Scientist: How does a binder grip a site that mixes exposed tyrosines, scattered charges and a glycine- and proline-rich loop with few side chains to hold? That is the problem posed by the transcription regulator PadR N-terminal domain-containing protein from Lacticaseibacillus.

The target sequence is: MRRLPSQLLKGSLEGALLQVIANRETYAYEIHQALVDAGFGEIADGTIYPLLLKLEKANQISGEKRASPNGGPPRKYYHLLPAGQAALAAFDADWTQLATAMRRLKGVGK

The starting 84-residue minibinder is: GERFKEFDPEAYKRFVESLSEEEHEEFLKAAEGSAEEALSFLRRRLRENPSDEIVNVFFAFKQAIAYGEAEDYMEWFLREAKQR

Colleague: It has to match both flat nonpolar surfaces and polar groups. All structures and binding effects here are computed, not measured.

Scientist: Is the Y67G+E69H variant worse at binding than the starting sequence?

Colleague: Yes, it is predicted to be worse. Binder Y67, in helix 4, lies against target A28, Y29 and D45 and hydrogen-bonds to H32, while binder E69 only grazes target R75 and K76. The variant has no reliable pose, and neither substitution can be blamed alone.

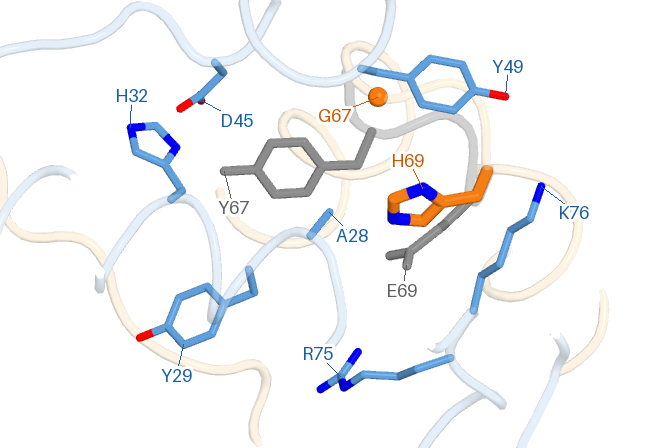
Y67G+E69H overlaid on the earlier pose near target A28, Y29, H32, D45 and R75, with old side chains gray, new ones orange and target residues blue. Dashes in these pictures mark polar contacts in a single prediction; the text counts only contacts that most of the models share.

Scientist: Would Y73E be worth keeping?

Colleague: No, predicted binding declines. Binder Y73, in helix 5, rests on target P73 and hydrogen-bonds to R75. Glutamate's placement is uncertain, but it probably cannot replace a ring against proline.

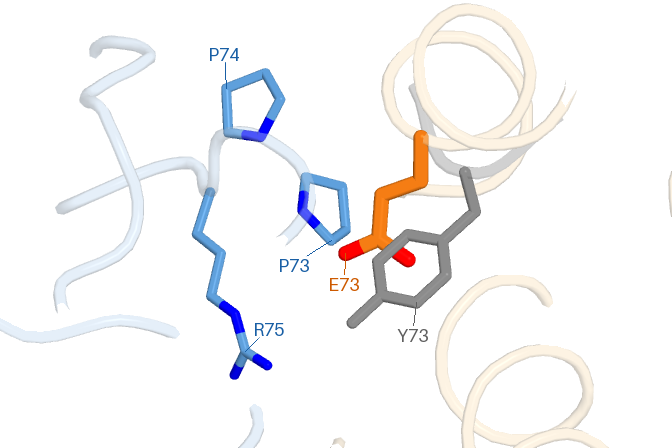
Y73E beside target P73, P74 and R75.

Scientist: Does W76F disrupt association with the target?

Colleague: No, modelled association is about the same, and W76 stays. Either ring on helix 5 covers target G72 and P73, suggesting that a smaller aromatic suffices. Binder E6 loses its backbone hydrogen bond to target Y29 at no evident cost.

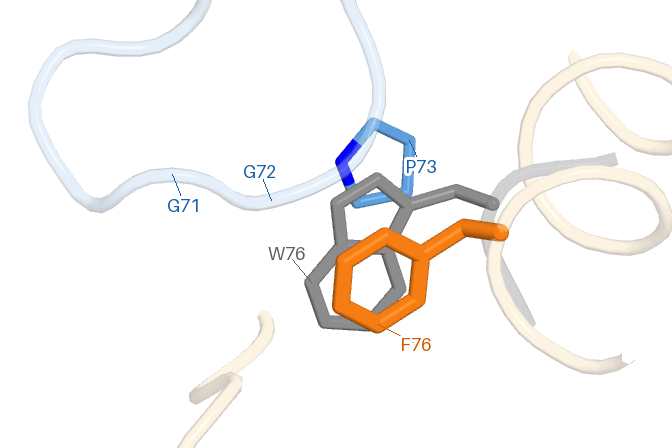
W76F beside target G71, G72 and P73.

Scientist: Is F4H+W76E worse than the parent sequence?

Colleague: Yes, far worse in the prediction. Binder loop residue F4 makes a backbone hydrogen bond to target Y29, and binder W76 covers the target loop. No dependable pose emerges. A carboxylate seems a poor replacement for that aromatic face, though F4H may contribute.

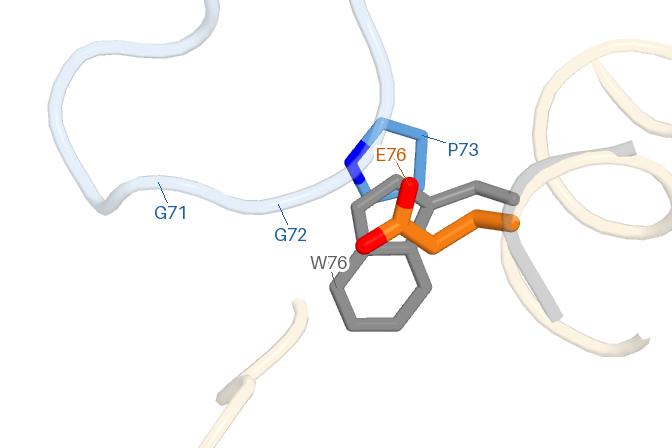
W76E overlaid on the earlier pose near target G71, G72 and P73.

Scientist: If E6V+D72E were adopted, would binding benefit?

Colleague: No, it is expected to decline. Binder loop residue E6 contacts target Y27, Y29 and R75, with hydrogen bonds to the tyrosines and a salt bridge to the arginine. Binder D72, in helix 5, pairs with target K65 and touches P74. The variant's contacts are unresolved, so either change could be responsible.

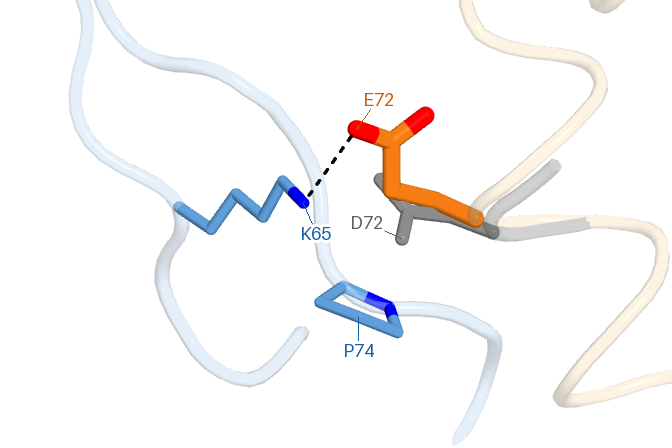
D72E beside target K65 and P74.

Scientist: Does Y67V+G68M disrupt association?

Colleague: Yes, severely, according to the model, which cannot place the variant with confidence. Valine lacks tyrosine's reach and hydroxyl, while methionine adds bulk where the binder's loop glycine skims target Y49. Either could matter.

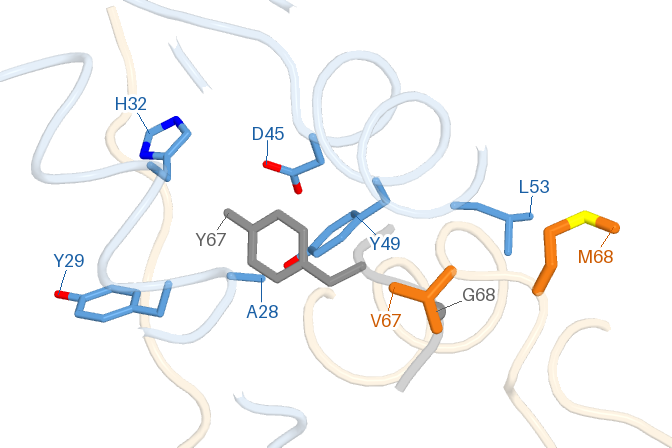
Y67V+G68M near target A28, Y29, H32, D45 and Y49.

Scientist: Is P9Q+Y67Q a poorer binder than the parent sequence?

Colleague: Yes, it is computed to be much poorer. Binder P9, in helix 1, sits against target N70 and G72, so this pair alters the loop contact as well as the patch around target A28. Without a trustworthy pose, the cause stays open.

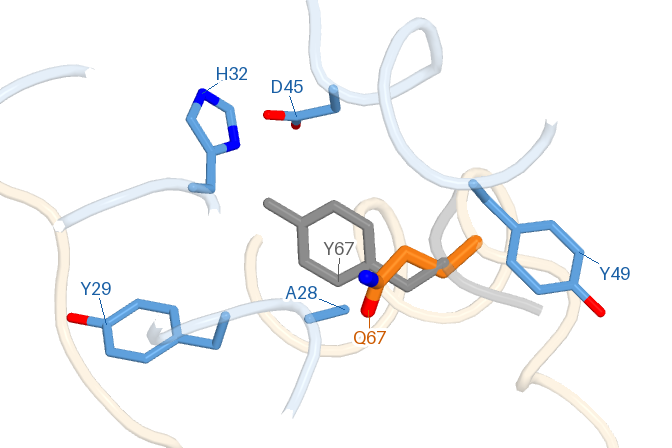
Y67Q overlaid on the earlier pose near target A28, Y29, H32 and D45.

Scientist: Would Y67S alone be worth adopting?

Colleague: No, predicted binding falls. The new arrangement is uncertain, but serine may be too short to replace tyrosine's contacts with target A28, Y29, H32 and D45.

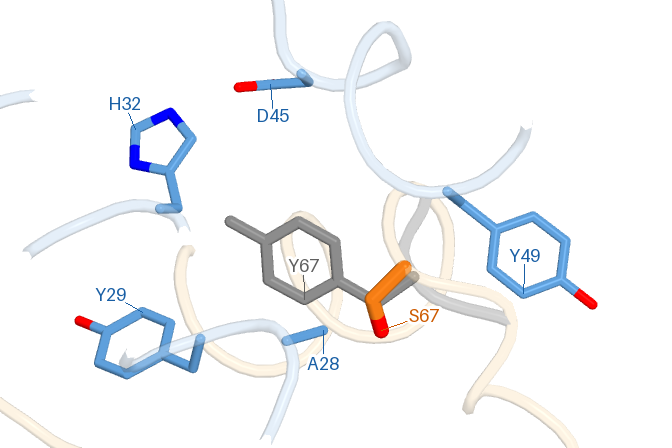
Y67S near target A28, Y29, H32 and D45.

Scientist: Does P9I interfere with association?

Colleague: Yes, modelled association weakens, and no clear pose remains. Proline's compact ring and constrained backbone may fit against target N70 and G72 better than branched isoleucine does.

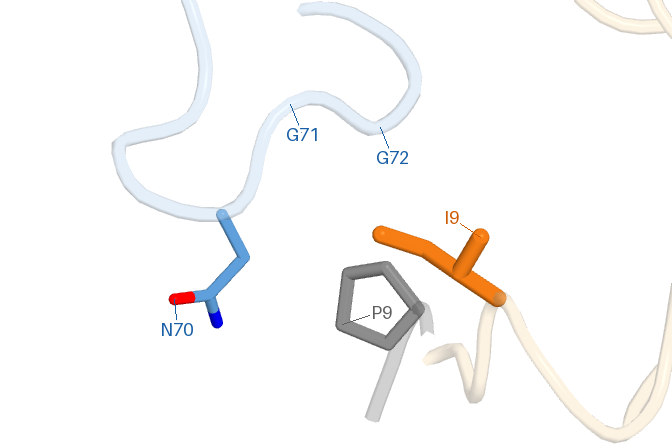
P9I beside target N70, G71 and G72.

Scientist: Is E6G worse at binding?

Colleague: No, it is predicted to be roughly equivalent, so E6 stays. Glycine gives up the hydrogen bonds and the salt bridge to target R75, and only brushes target Y29. The contacts don't explain why that costs so little.

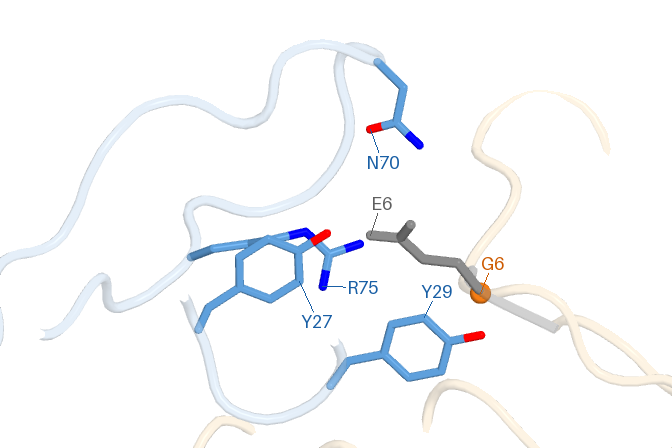
E6G near target Y27, Y29 and R75.

Scientist: Would E6F be worth keeping?

Colleague: No, computed binding declines, with no settled pose. Since glycine is tolerated, lost glutamate contacts are an insufficient explanation. A bulky nonpolar ring may fit badly among target Y27, Y29 and R75.

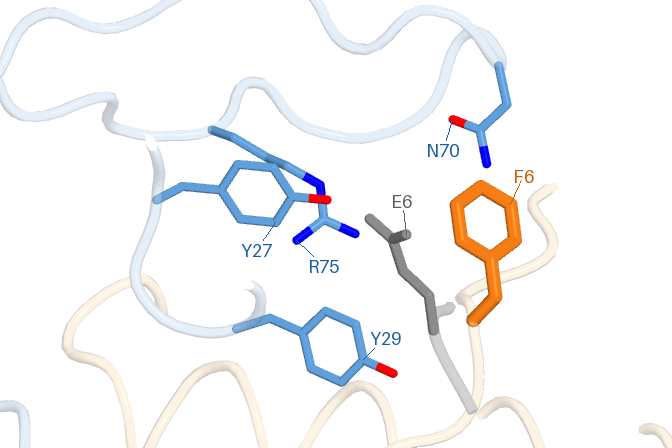
E6F near target Y27, Y29 and R75.

Scientist: Does Y67N disrupt association?

Colleague: No, predicted association is strongly promoted, and this variant becomes the parent sequence. Of tyrosine's contacts, asparagine keeps only target A28, and binder E6 loses its backbone hydrogen bond to target Y29. Those losses don't account for the gain. A compact amide may suit this partly polar patch in a way that neither tyrosine nor serine does.

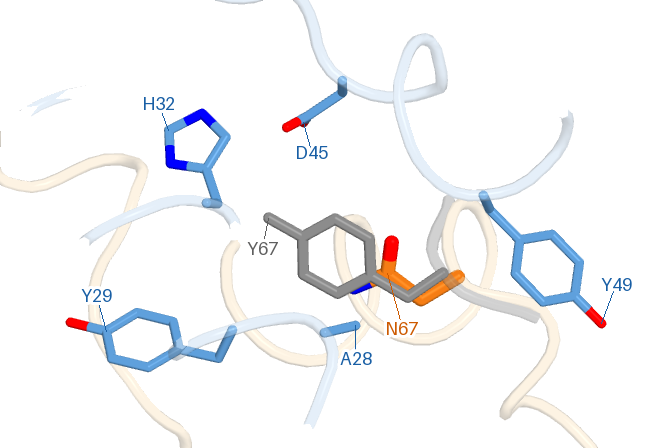
Y67N near target A28, Y29, H32 and D45.

Scientist: Is N67L+G68E worse than this new parent sequence?

Colleague: Yes, it is predicted to be far worse, and its docking is uncertain. Leucine removes the amide beside target A28, while glutamate replaces a flexible glycine near target Y49. Lost polarity or a strained binder loop could be responsible.

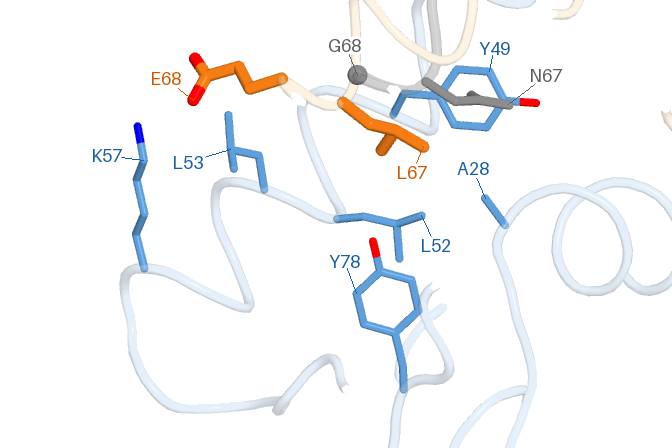
N67L+G68E near target A28, Y49, L52 and L53.

Scientist: If K5W were adopted, would it help binding?

Colleague: No, modelled binding drops sharply. Binder loop residue K5 hardly reaches target Y29, and tryptophan finds no lasting contact. Its neighbor E6 loses both packing and a hydrogen bond with target Y27, which suggests that the large ring disturbs the binder loop.

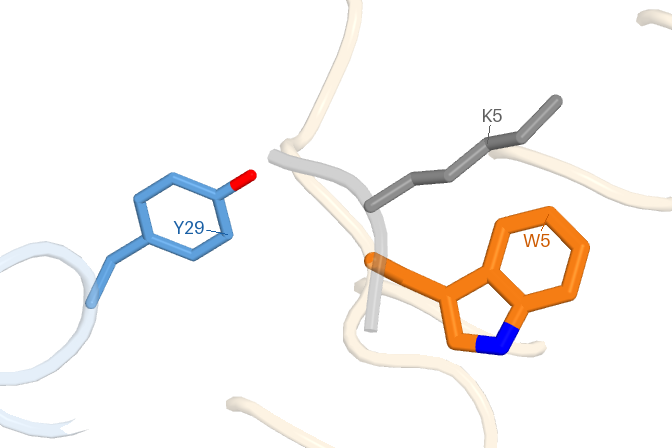
K5W near target Y29.

Scientist: Does F4H+P9T disrupt association?

Colleague: Yes, the predicted disruption is large. In the parent sequence, binder F4 now leans on target H32, and binder P9 still meets target N70 and G72. Both become more polar, but no reliable pose shows which matters.

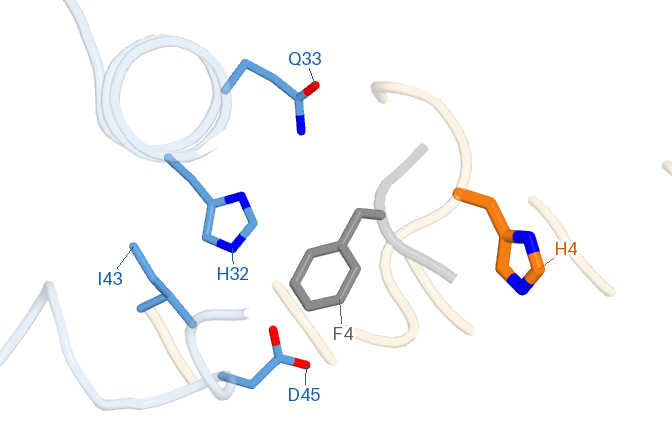
F4H overlaid on the earlier pose near target H32, Q33, I43 and D45.

Scientist: Is P9N by itself worse at binding?

Colleague: Yes, much worse by computation, with no convincing placement. Both isoleucine and asparagine fall short beside target N70 and G72, so proline's shape or rigidity probably counts for more than polarity.

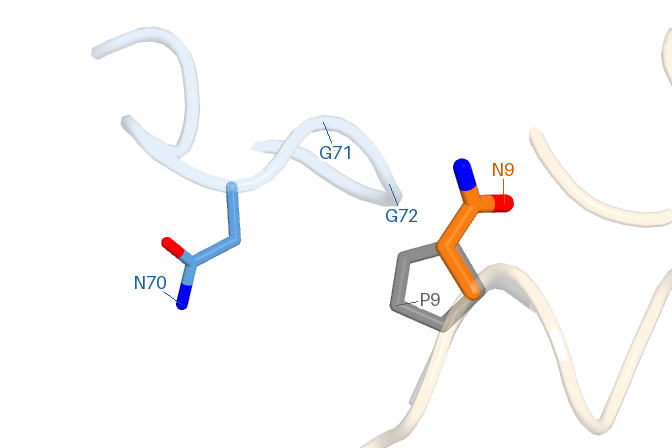
P9N beside target N70, G71 and G72.

Scientist: Would F4M+Q63F be worth keeping?

Colleague: Yes, predicted binding improves, and both join Y67N in the parent sequence. Binder Q63, in helix 4, only skims target Y29 and D45, whereas phenylalanine nestles against A28, Y29, H32 and D45, the patch that binder Y67 originally covers. Binder residue 4 shifts from target H32 to Y29. Binder E6 regains its backbone hydrogen bond to target Y29, and binder N67 gains a hydrogen bond to the backbone of target D45. Renewed aromatic packing plausibly helps, but neither substitution can take the credit alone.

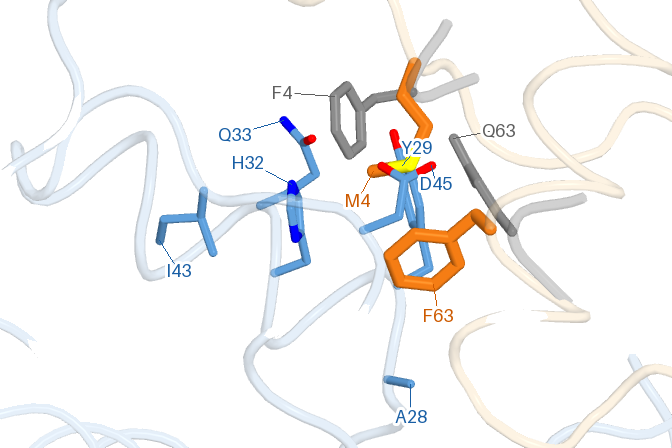
F4M+Q63F near target A28, Y29, H32 and D45.

Scientist: Does E6V alone disrupt association?

Colleague: Yes, greatly, in the model. Valine still touches target Y29 but loses the hydrogen bonds and the salt bridge to target R75, and a new contact between binder P9 and target G71 doesn't compensate. Since glycine is tolerated in the starting sequence, valine's branching may be the problem, or glutamate may matter more in this parent sequence.

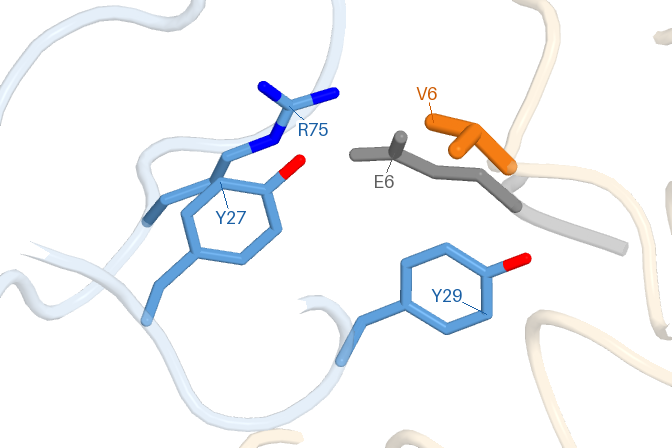
E6V near target Y27, Y29 and R75.

Scientist: Is P9Q+A66Q worse than the parent sequence?

Colleague: Yes, it is expected to bind far less well. Binder Q9 trades proline's packing for a hydrogen bond to the backbone of target N70 and contact with G71. In helix 4, Q66 touches target D45 as alanine does, but binder K62 loses its salt bridge to that aspartate. Either change could carry the cost.

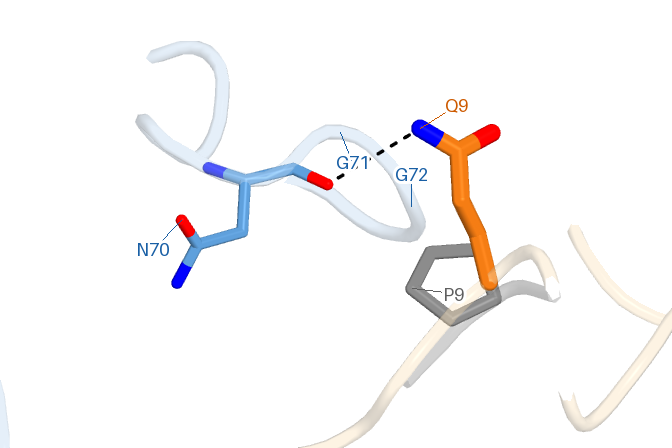
P9Q beside target N70, G71 and G72.

Scientist: Which design is best overall?

Colleague: The one carrying F4M+Q63F+Y67N. It is predicted to bind far better than the starting sequence, and its interface is modelled with confidence.

Its sequence is: GERMKEFDPEAYKRFVESLSEEEHEEFLKAAEGSAEEALSFLRRRLRENPSDEIVNVFFAFKFAIANGEAEDYMEWFLREAKQR

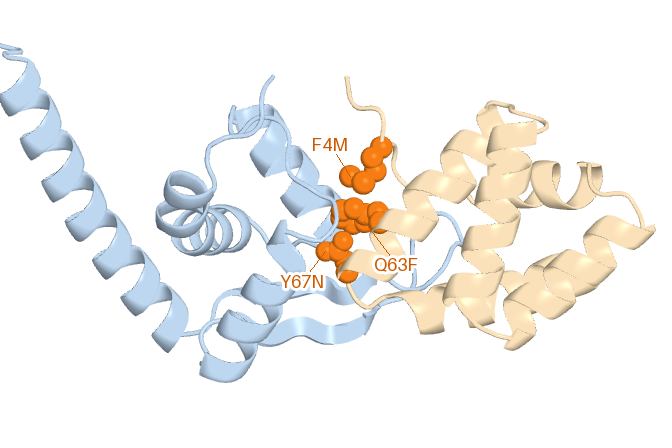
The final complex, with the target pale blue, the binder pale orange and the F4M+Q63F+Y67N side chains as orange spheres.

Scientist: So what does this target want from a binder?

Colleague: At the target patch formed by A28, Y29, H32 and D45, the predictions favor a compact amide at binder position 67, with phenylalanine at 63 and methionine at 4, those two supported only as a pair. Binder K62 and the small A66 complete the contacts with target D45.

Along the target loop from N70 to P74, they favor rings: proline at binder position 9, tyrosine at 73, and tryptophan or phenylalanine at 76, with binder F7 also touching target P73. The binder's acidic E6 and D72 pair with target R75 and K65, respectively.

They disfavor replacing binder P9, or putting valine or phenylalanine at 6, tryptophan at 5, serine at 67 or glutamate at 73. Histidine at 4, glutamate at 76 and larger residues at 68 also look risky, though each appears only alongside another substitution.